Student: The target is the Activator of Hsp90 ATPase homologue 1/2-like C-terminal domain-containing protein from Conyzicola.

Target sequence: MADIEDGAVVDEEHYSVSRTVHVRTPRGRVWDAITTADGIARWFGDTASLDEARVGASGSLGWEDFGDYAFVVTAVVDGFLFEFRWAKDPGVDVREDNATSVRFVLADAVDGTILTVVESGFDLLAGDDAARRELLHGNREGWNLELDELVRTLES

Starting minibinder: MSRKVEIIRELLRQIDLLSSAYQFILNDDSGPGAQLTEEEREFVKKSYEKIVKELADKIAEVREQ

Co-folded model of the target and the binder:
């Protein structure tokens, strides 16, 4: 199978960042890695909490250097799609003007899983446009690092 | 009856959500779509067809009850 191009891609016009990776792991294991607290904590932050992968459920992502960032689950299609609103400031609840949306979509591949992540809604954040775009571009590198860690973790 | 209608509504919402999500991935002009080979696009299409069929089958089962 040909490799998917490296690197997250920023869409400046639509204020989104996306990345597709191929994980040589069955879809169910990729699903567990993104929808359980223990799974998330292995690749996405230092710590994680999630009550359950159900619309309306609350969770958090923790980084020792930056604090805990709340998220609220907004969509679940079991085994295929998981989406949440993710606060961009630590220690506060998710609001309409402080959060982006993160969507994971899974597809089977011949020897694993195609995983696409899209973070969007940077244009809905409070603050000026320069701050929004700075965060958008910073998160591009974040997704490069974190999804590489996810692939490494699940393929080991 | 009311429970049956709510279950079918939720399954239909999931189909709609999958349709838009997979269309975005498969769009050659968007970010994630540009990152797929033709072979990978075919696997993505097959995954979409698989889950939509599963959800449609569930709707049919609920209607039979």
């Amino acid at each position: 199978m040909a490799d998917i191009e490296d690197g997250a891609v920023v869409d400046e016009e639509h204020y989104s960042v996306s990345r597709t990776v191929h994980v040589r792991t069955p879809r169910g294991r990729v699903w567990d890695a993104i929808t359980t607290a223990d799974g998330i904590a292995r690749w996405f932050g230092d710590t994680a909490s999630l009550d359950e992968a159900r619309v309306g459920a609350s969770g958090s992502l923790g980084w020792e250097d930056f604090g805990d960032y709340a998220f609220v689950v907004t969509a679940v299609v079991d085994g295929f799609l998981f989406e949440f609103r993710w606060a961009k400031d630590p220690g506060v609840d998710v609001r309409e003007d402080n959060a982006t949306s993160v969507r994971f979509v899974l597809a089977d591949a011949v020897d694993g899983t195609i995983l696409t992540v899209v973070e969007s809604g940077f244009d809905l954040l409070a603050g000026d446009d320069a701050a929004r775009r700075e965060l958008l571009h910073g998160n591009r590198e974040g997704w490069n690092l974190e999804l590489d860690e996810l692939v490494r973790t699940l393929e080991s | 009856m009311s429970r049956k209608v709510e279950i079918i509504r939720e399954l239909l919402r999931q189909i709609d959500l999958l349709s838009s999500a997979y269309q975005f991935i498969l769009n050659d002009d968007s970010g994630p779509g540009a990152q797929l080979t033709e072979e990978e696009r075919e696997f993505v299409k097959k995954s979409y067809e698989k889950i939509v069929k599963e959800l449609a089958d569930k709707i049919a089962e609920v209607r039979e009850q």

All structures and binding outcomes here are computed, not measured.

Is the D28P+G31P+K58E variant predicted to hold onto the target as well as before?

Tutor: Yes, and even better, so it becomes our template. In the binder's second helix, G31 only grazes target S18, whereas P31 rests against target V9 and D11. Positions 28 and 58 make no lasting contact either way. Proline may add surface and stiffen the backbone, but the three changes share the credit.

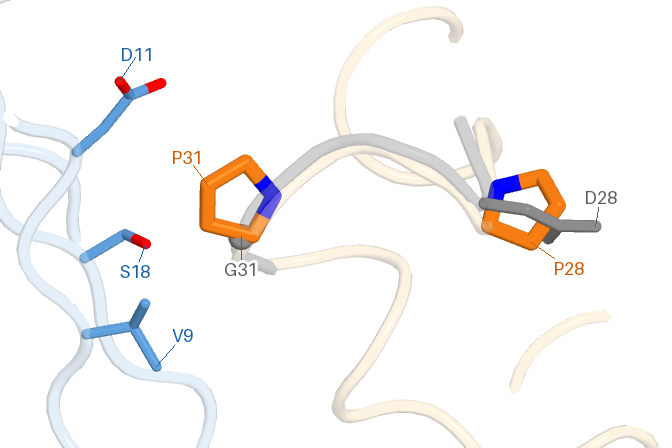
G31P and D28P near target V9, D11 and S18, with old side chains gray, new ones orange and target residues blue. In every panel, a dashed line is a polar contact in that particular model; the text counts only contacts that most of the models share.

Student: What's the predicted binding verdict on L18Y+P31Q+P32T?

Tutor: Unfavorable: much weaker binding. In the first helix, position 18 trades target V77 for F80. Q31 keeps target V9 but loses D11, and T32 replaces packing against target S18 and T116 with a hydrogen bond to S18. Binder Q35 also loses its hydrogen bonds to the target backbone. Removing both prolines may unsettle this stretch.

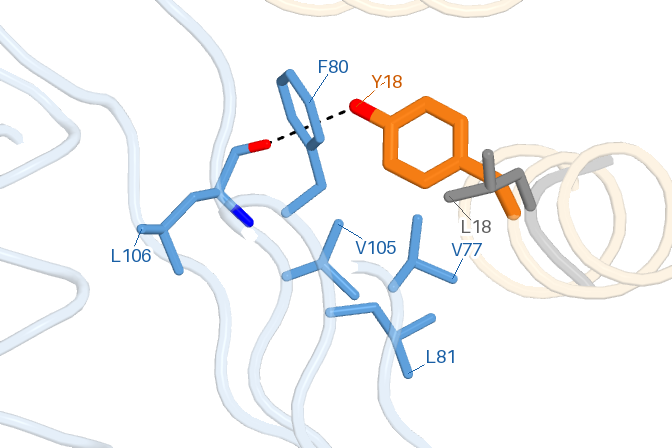
L18Y with target V77, F80, L81, V105 and L106.

Student: Does L17F+P32L+E40D cost us anything in predicted binding?

Tutor: Yes, it binds less well. Position 17 moves from target L81 to A75. L32 adds target R19 to its neighbors, and D40, in the third helix, gains a hydrogen bond to target H22. These gains don't translate into improvement, perhaps because losing the L81 contact or the rigid proline outweighs them.

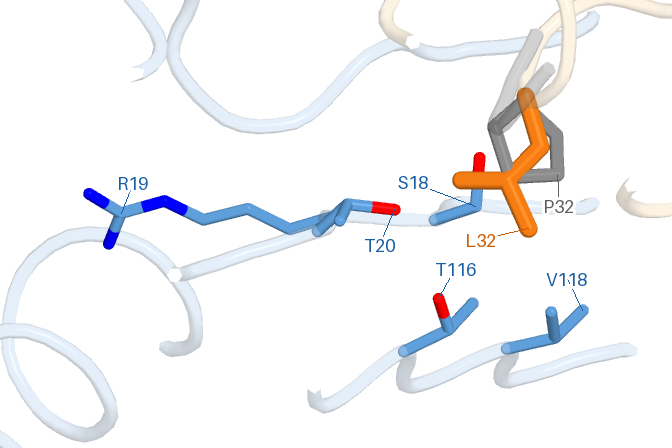
P32L with target S18, R19, T20, T116 and V118.

Student: In the model, does I25F tighten or loosen the complex?

Tutor: It loosens it greatly. Binder I25, in the first helix, sits against V105 and T116 on the target's strands. Phenylalanine reaches A107 and I114 too, but binder L17, P31 and V44 lose their contacts with target L81, V9 and I114, respectively. The ring probably fits this spot poorly and displaces the surrounding interface.

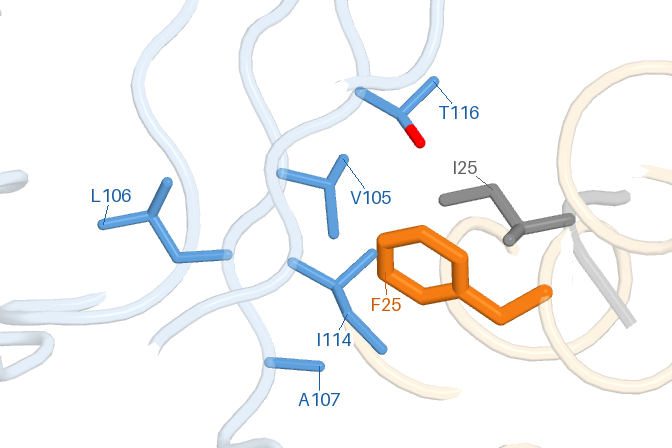
I25F with target V105, L106, A107, I114 and T116.

Student: Is predicted binding impaired by Y22R?

Tutor: Yes, severely. Binder Y22 lies against target V105 and hydrogen-bonds to the backbone of L106, while arginine finds no stable partner. Binder L17 and V44 lose contacts as well. A flexible, charged side chain seems a poor substitute for a ring on this hydrophobic patch.

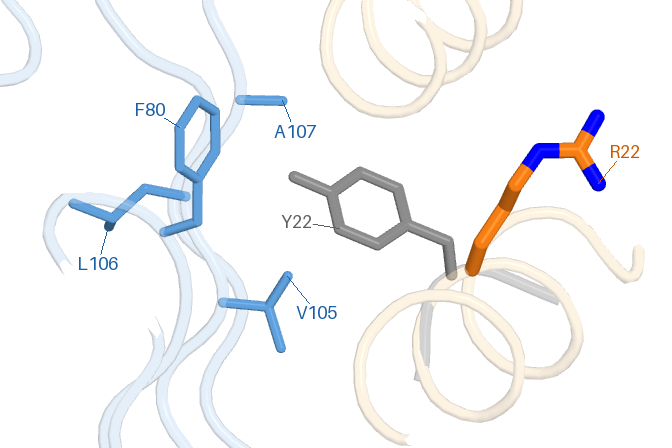
Y22R with target F80, V105, L106 and A107.

Student: Would ordering P28D+P31G+A34E be expected to give me a better binder than I have now?

Tutor: No, a worse one. Back as glycine, position 31 merely brushes target V9 and S18, giving up proline's packing against V9 and D11. Positions 28 and 34 have no steady partner before or after. This suggests that one or both prolines help, although A34E clouds the comparison.

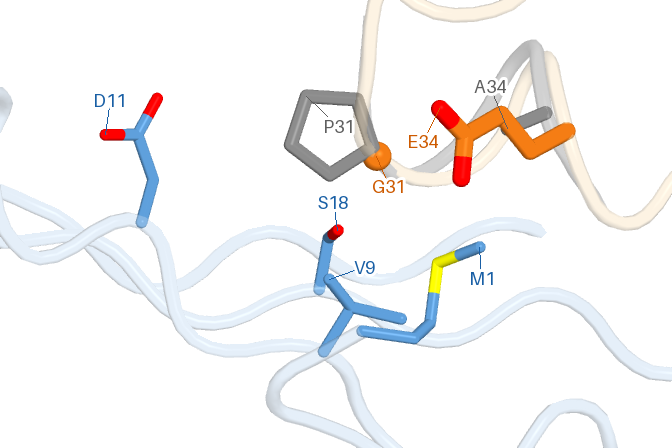
P31G and A34E with target M1, V9, D11 and S18.

Student: Does the I51P variant hold on as well as the template in the model?

Tutor: Yes, about as well, so we keep the template. Proline meets target F80 just as isoleucine does from the third helix. Binder L17 and L18 lose contacts while Y22 and S47 gain some. Proline usually disrupts helices, and the contacts don't explain why it is tolerated here.

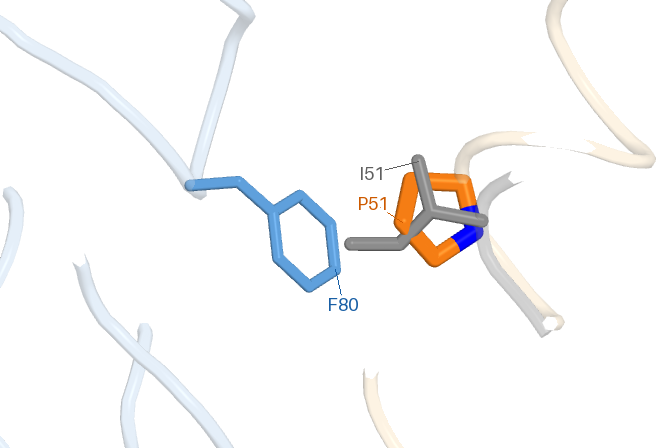
I51P beside target F80.

Student: What's the computed verdict on I51Y?

Tutor: Indifferent: no real change, and the template stays. Tyrosine also leans on target F80, while binder L18 picks up F80 and binder A21 picks up target V105. With such different shapes accepted, position 51 appears permissive.

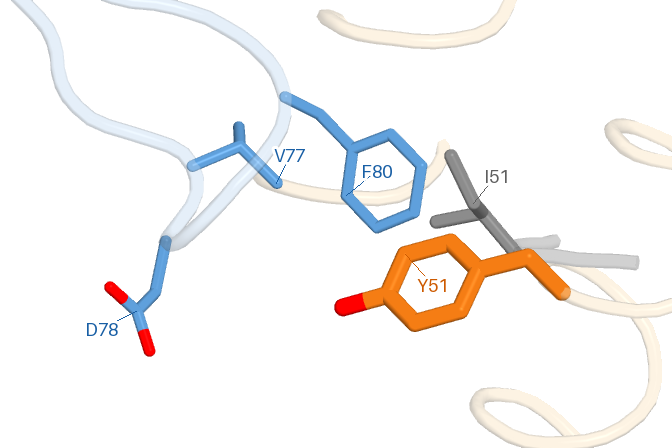
I51Y with target V77, D78 and F80.

Student: Does I25M+L36I+S47L carry a predicted cost in binding?

Tutor: Yes, a large one. The model cannot place this design reliably, so its new contacts are unknown. In the template, I25 meets target V105 and T116, loop residue L36 skims target T20 and I114, and S47 sits against target A107 and hydrogen-bonds to the D108 backbone. Leucine may be too bulky at 47, but any of the changes could be responsible.

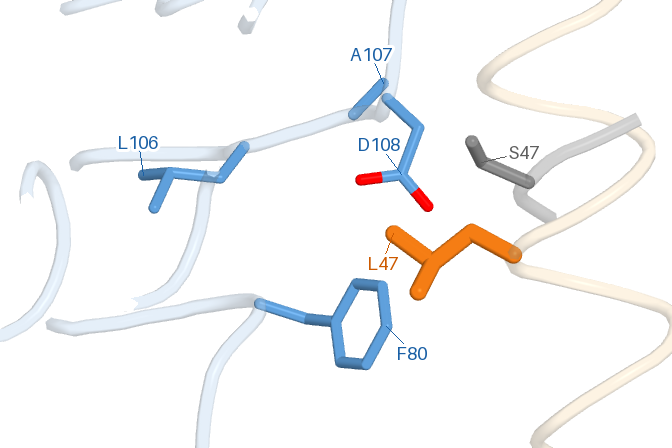
S47L, with the variant laid onto the template's pose, near target F80, L106, A107 and D108.

Student: Does R13L+Q35N+L36E tighten or loosen the modelled complex?

Tutor: It loosens it considerably, and the binder shifts position. Q35 hydrogen-bonds to the backbone of target G7 and T20, but the shorter asparagine only grazes I114. E36 loses leucine's light contacts, and position 13 stays uninvolved. Binder I25 and P32 both leave target T116. Glutamine's reach may help hold the second helix in place.

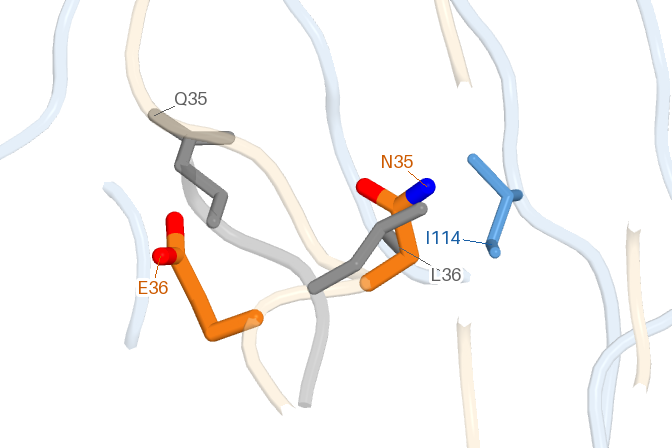
Q35N and L36E near target I114, with the old binder laid onto the new pose.

Student: Is binding predicted to be impaired by S20E?

Tutor: Not at all; it's enhanced, and this becomes the template. S20, in the first helix, has no lasting partner, whereas glutamate forms a salt bridge with target R103. As the only change it earns the credit, most likely because it has the length and negative charge to engage that arginine.

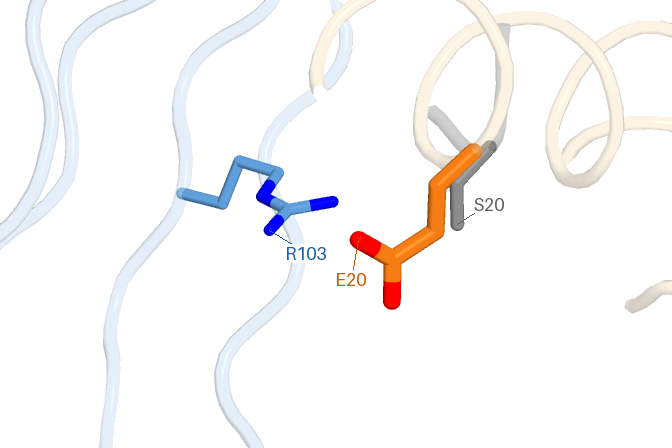
S20E beside target R103.

Student: Going by the predictions, would ordering I25F+P32Y+Q35Y get me a better binder?

Tutor: No, a far worse one. F25 gains target A107 and I114 but leaves V105. Y32 exchanges target S18 for V118, and Y35 gives up the hydrogen bond to target G7 to lie against I4. Binder L17, A21 and E40 lose contacts too. I25F is already harmful alone, so we can't judge the tyrosines separately.

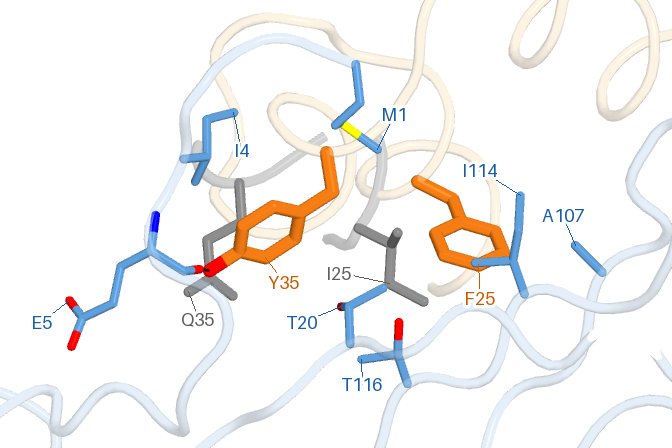
Q35Y and I25F with target M1, I4, E5, T20, A107, I114 and T116.

Student: Is the L17M+F43H+I51M variant expected to hold on as well as the template?

Tutor: No, it holds on less well. M17 moves from target L81 to A75, as phenylalanine does. H43, in the third helix, keeps target A109 and V110 but loses I114, while M51 adds target V77 alongside F80. Since 51 seems tolerant, suspicion falls on the other two changes.

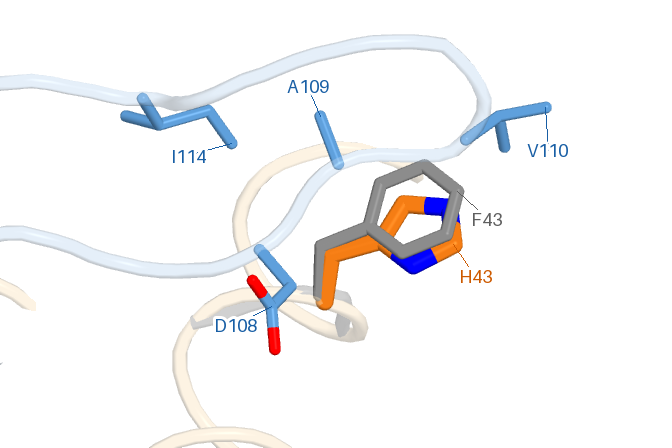
F43H with target D108, A109, V110 and I114.

Student: What verdict does the model give on L17W+E20Y+A21L?

Tutor: Unfavorable: far weaker predicted binding, with no trustworthy placement from which to read contacts. The template's L17 touches target L81, and its E20 and A21 both engage target R103. Tyrosine cannot form that salt bridge, and enlarging three neighbors on one helix plausibly crowds the interface.

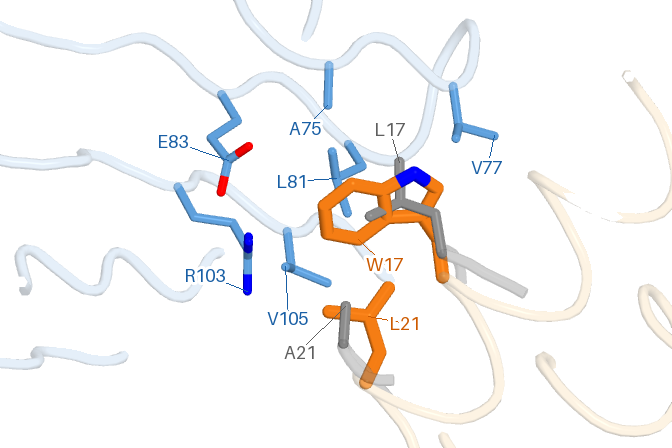
L17W and A21L with target A75, V77, L81, E83, R103 and V105.

Student: Does I25T+L36V+S47D cost us any computed binding?

Tutor: Yes, binding weakens. The smaller, more polar T25 keeps target T116 but loses V105. V36 brushes target I114 instead of T20. D47 retains the hydrogen bond to the target's D108 backbone, but brings a negative charge close to that aspartate. Repulsion and poorer hydrophobic packing may both contribute.

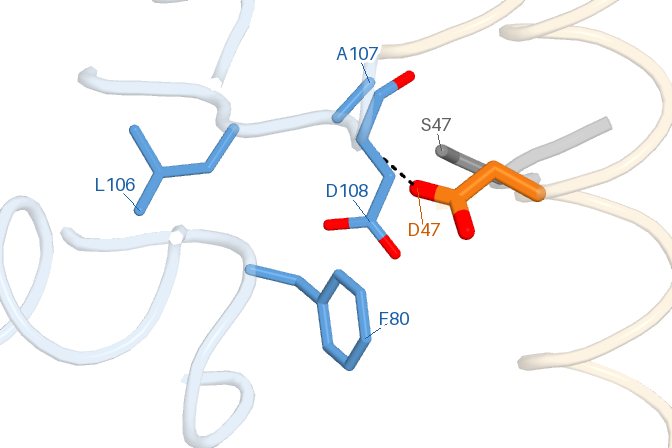
S47D with target F80, L106, A107 and D108.

Student: In the model, does Y22F+E40A+F43A tighten or loosen the complex?

Tutor: It tightens it, giving a new template. F22 gives up the hydrogen bond to target L106 but covers both V105 and A107, so the ring appears to matter more than the hydroxyl. A40 and A43 only skim the target, where E40 meets its I114 and F43 its A109, V110 and I114. Trimming them may let the binder settle, though the contacts don't show which change helps.

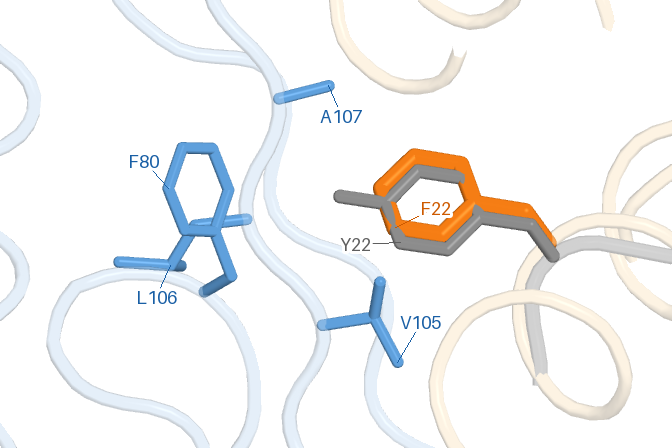
Y22F with target F80, V105, L106 and A107.

Student: Which design comes out best overall?

Tutor: This last one, which carries S20E+Y22F+D28P+G31P+E40A+F43A+K58E. It is predicted to bind far better than the start, with a confidently modelled interface.

Its sequence: MSRKVEIIRELLRQIDLLSEAFQFILNPDSPPGAQLTEEAREAVKKSYEKIVKELADEIAEVREQ

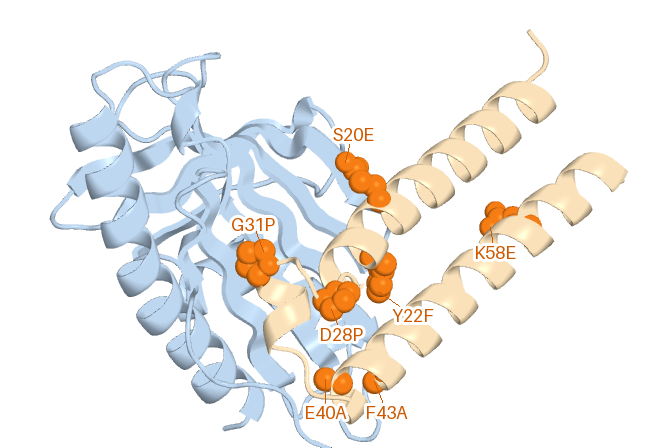
The whole final complex, with the target pale blue, the binder pale orange and side chains that differ from the start as orange spheres.

Student: So what does this target want from a binder?

Tutor: The predictions favor well-fitted hydrophobic side chains against its strands. In the binder's first helix, that means a ring at 22 over target V105 and A107, isoleucine at 25 against V105 and T116, and leucines at 17 and 18 against L81 and V77. Glutamate at 20 pairs with target R103, with a small alanine beside it at 21.

In the second helix, they favor prolines at 31, against target V9 and D11, and 32, against T116. In the third, V44 meets target A107 and I114, and a small, neutral S47 hydrogen-bonds to the D108 backbone. Position 51 accepts varied shapes against target F80, and 40 and 43 can be alanine together, at least alongside F22.

The clearest things to avoid are arginine at 22 and phenylalanine at 25. With less certainty, because the changes come in groups, the predictions also disfavor replacing L17, Q35 or the prolines, crowding 20 and 21, and putting bulk or negative charge at 47.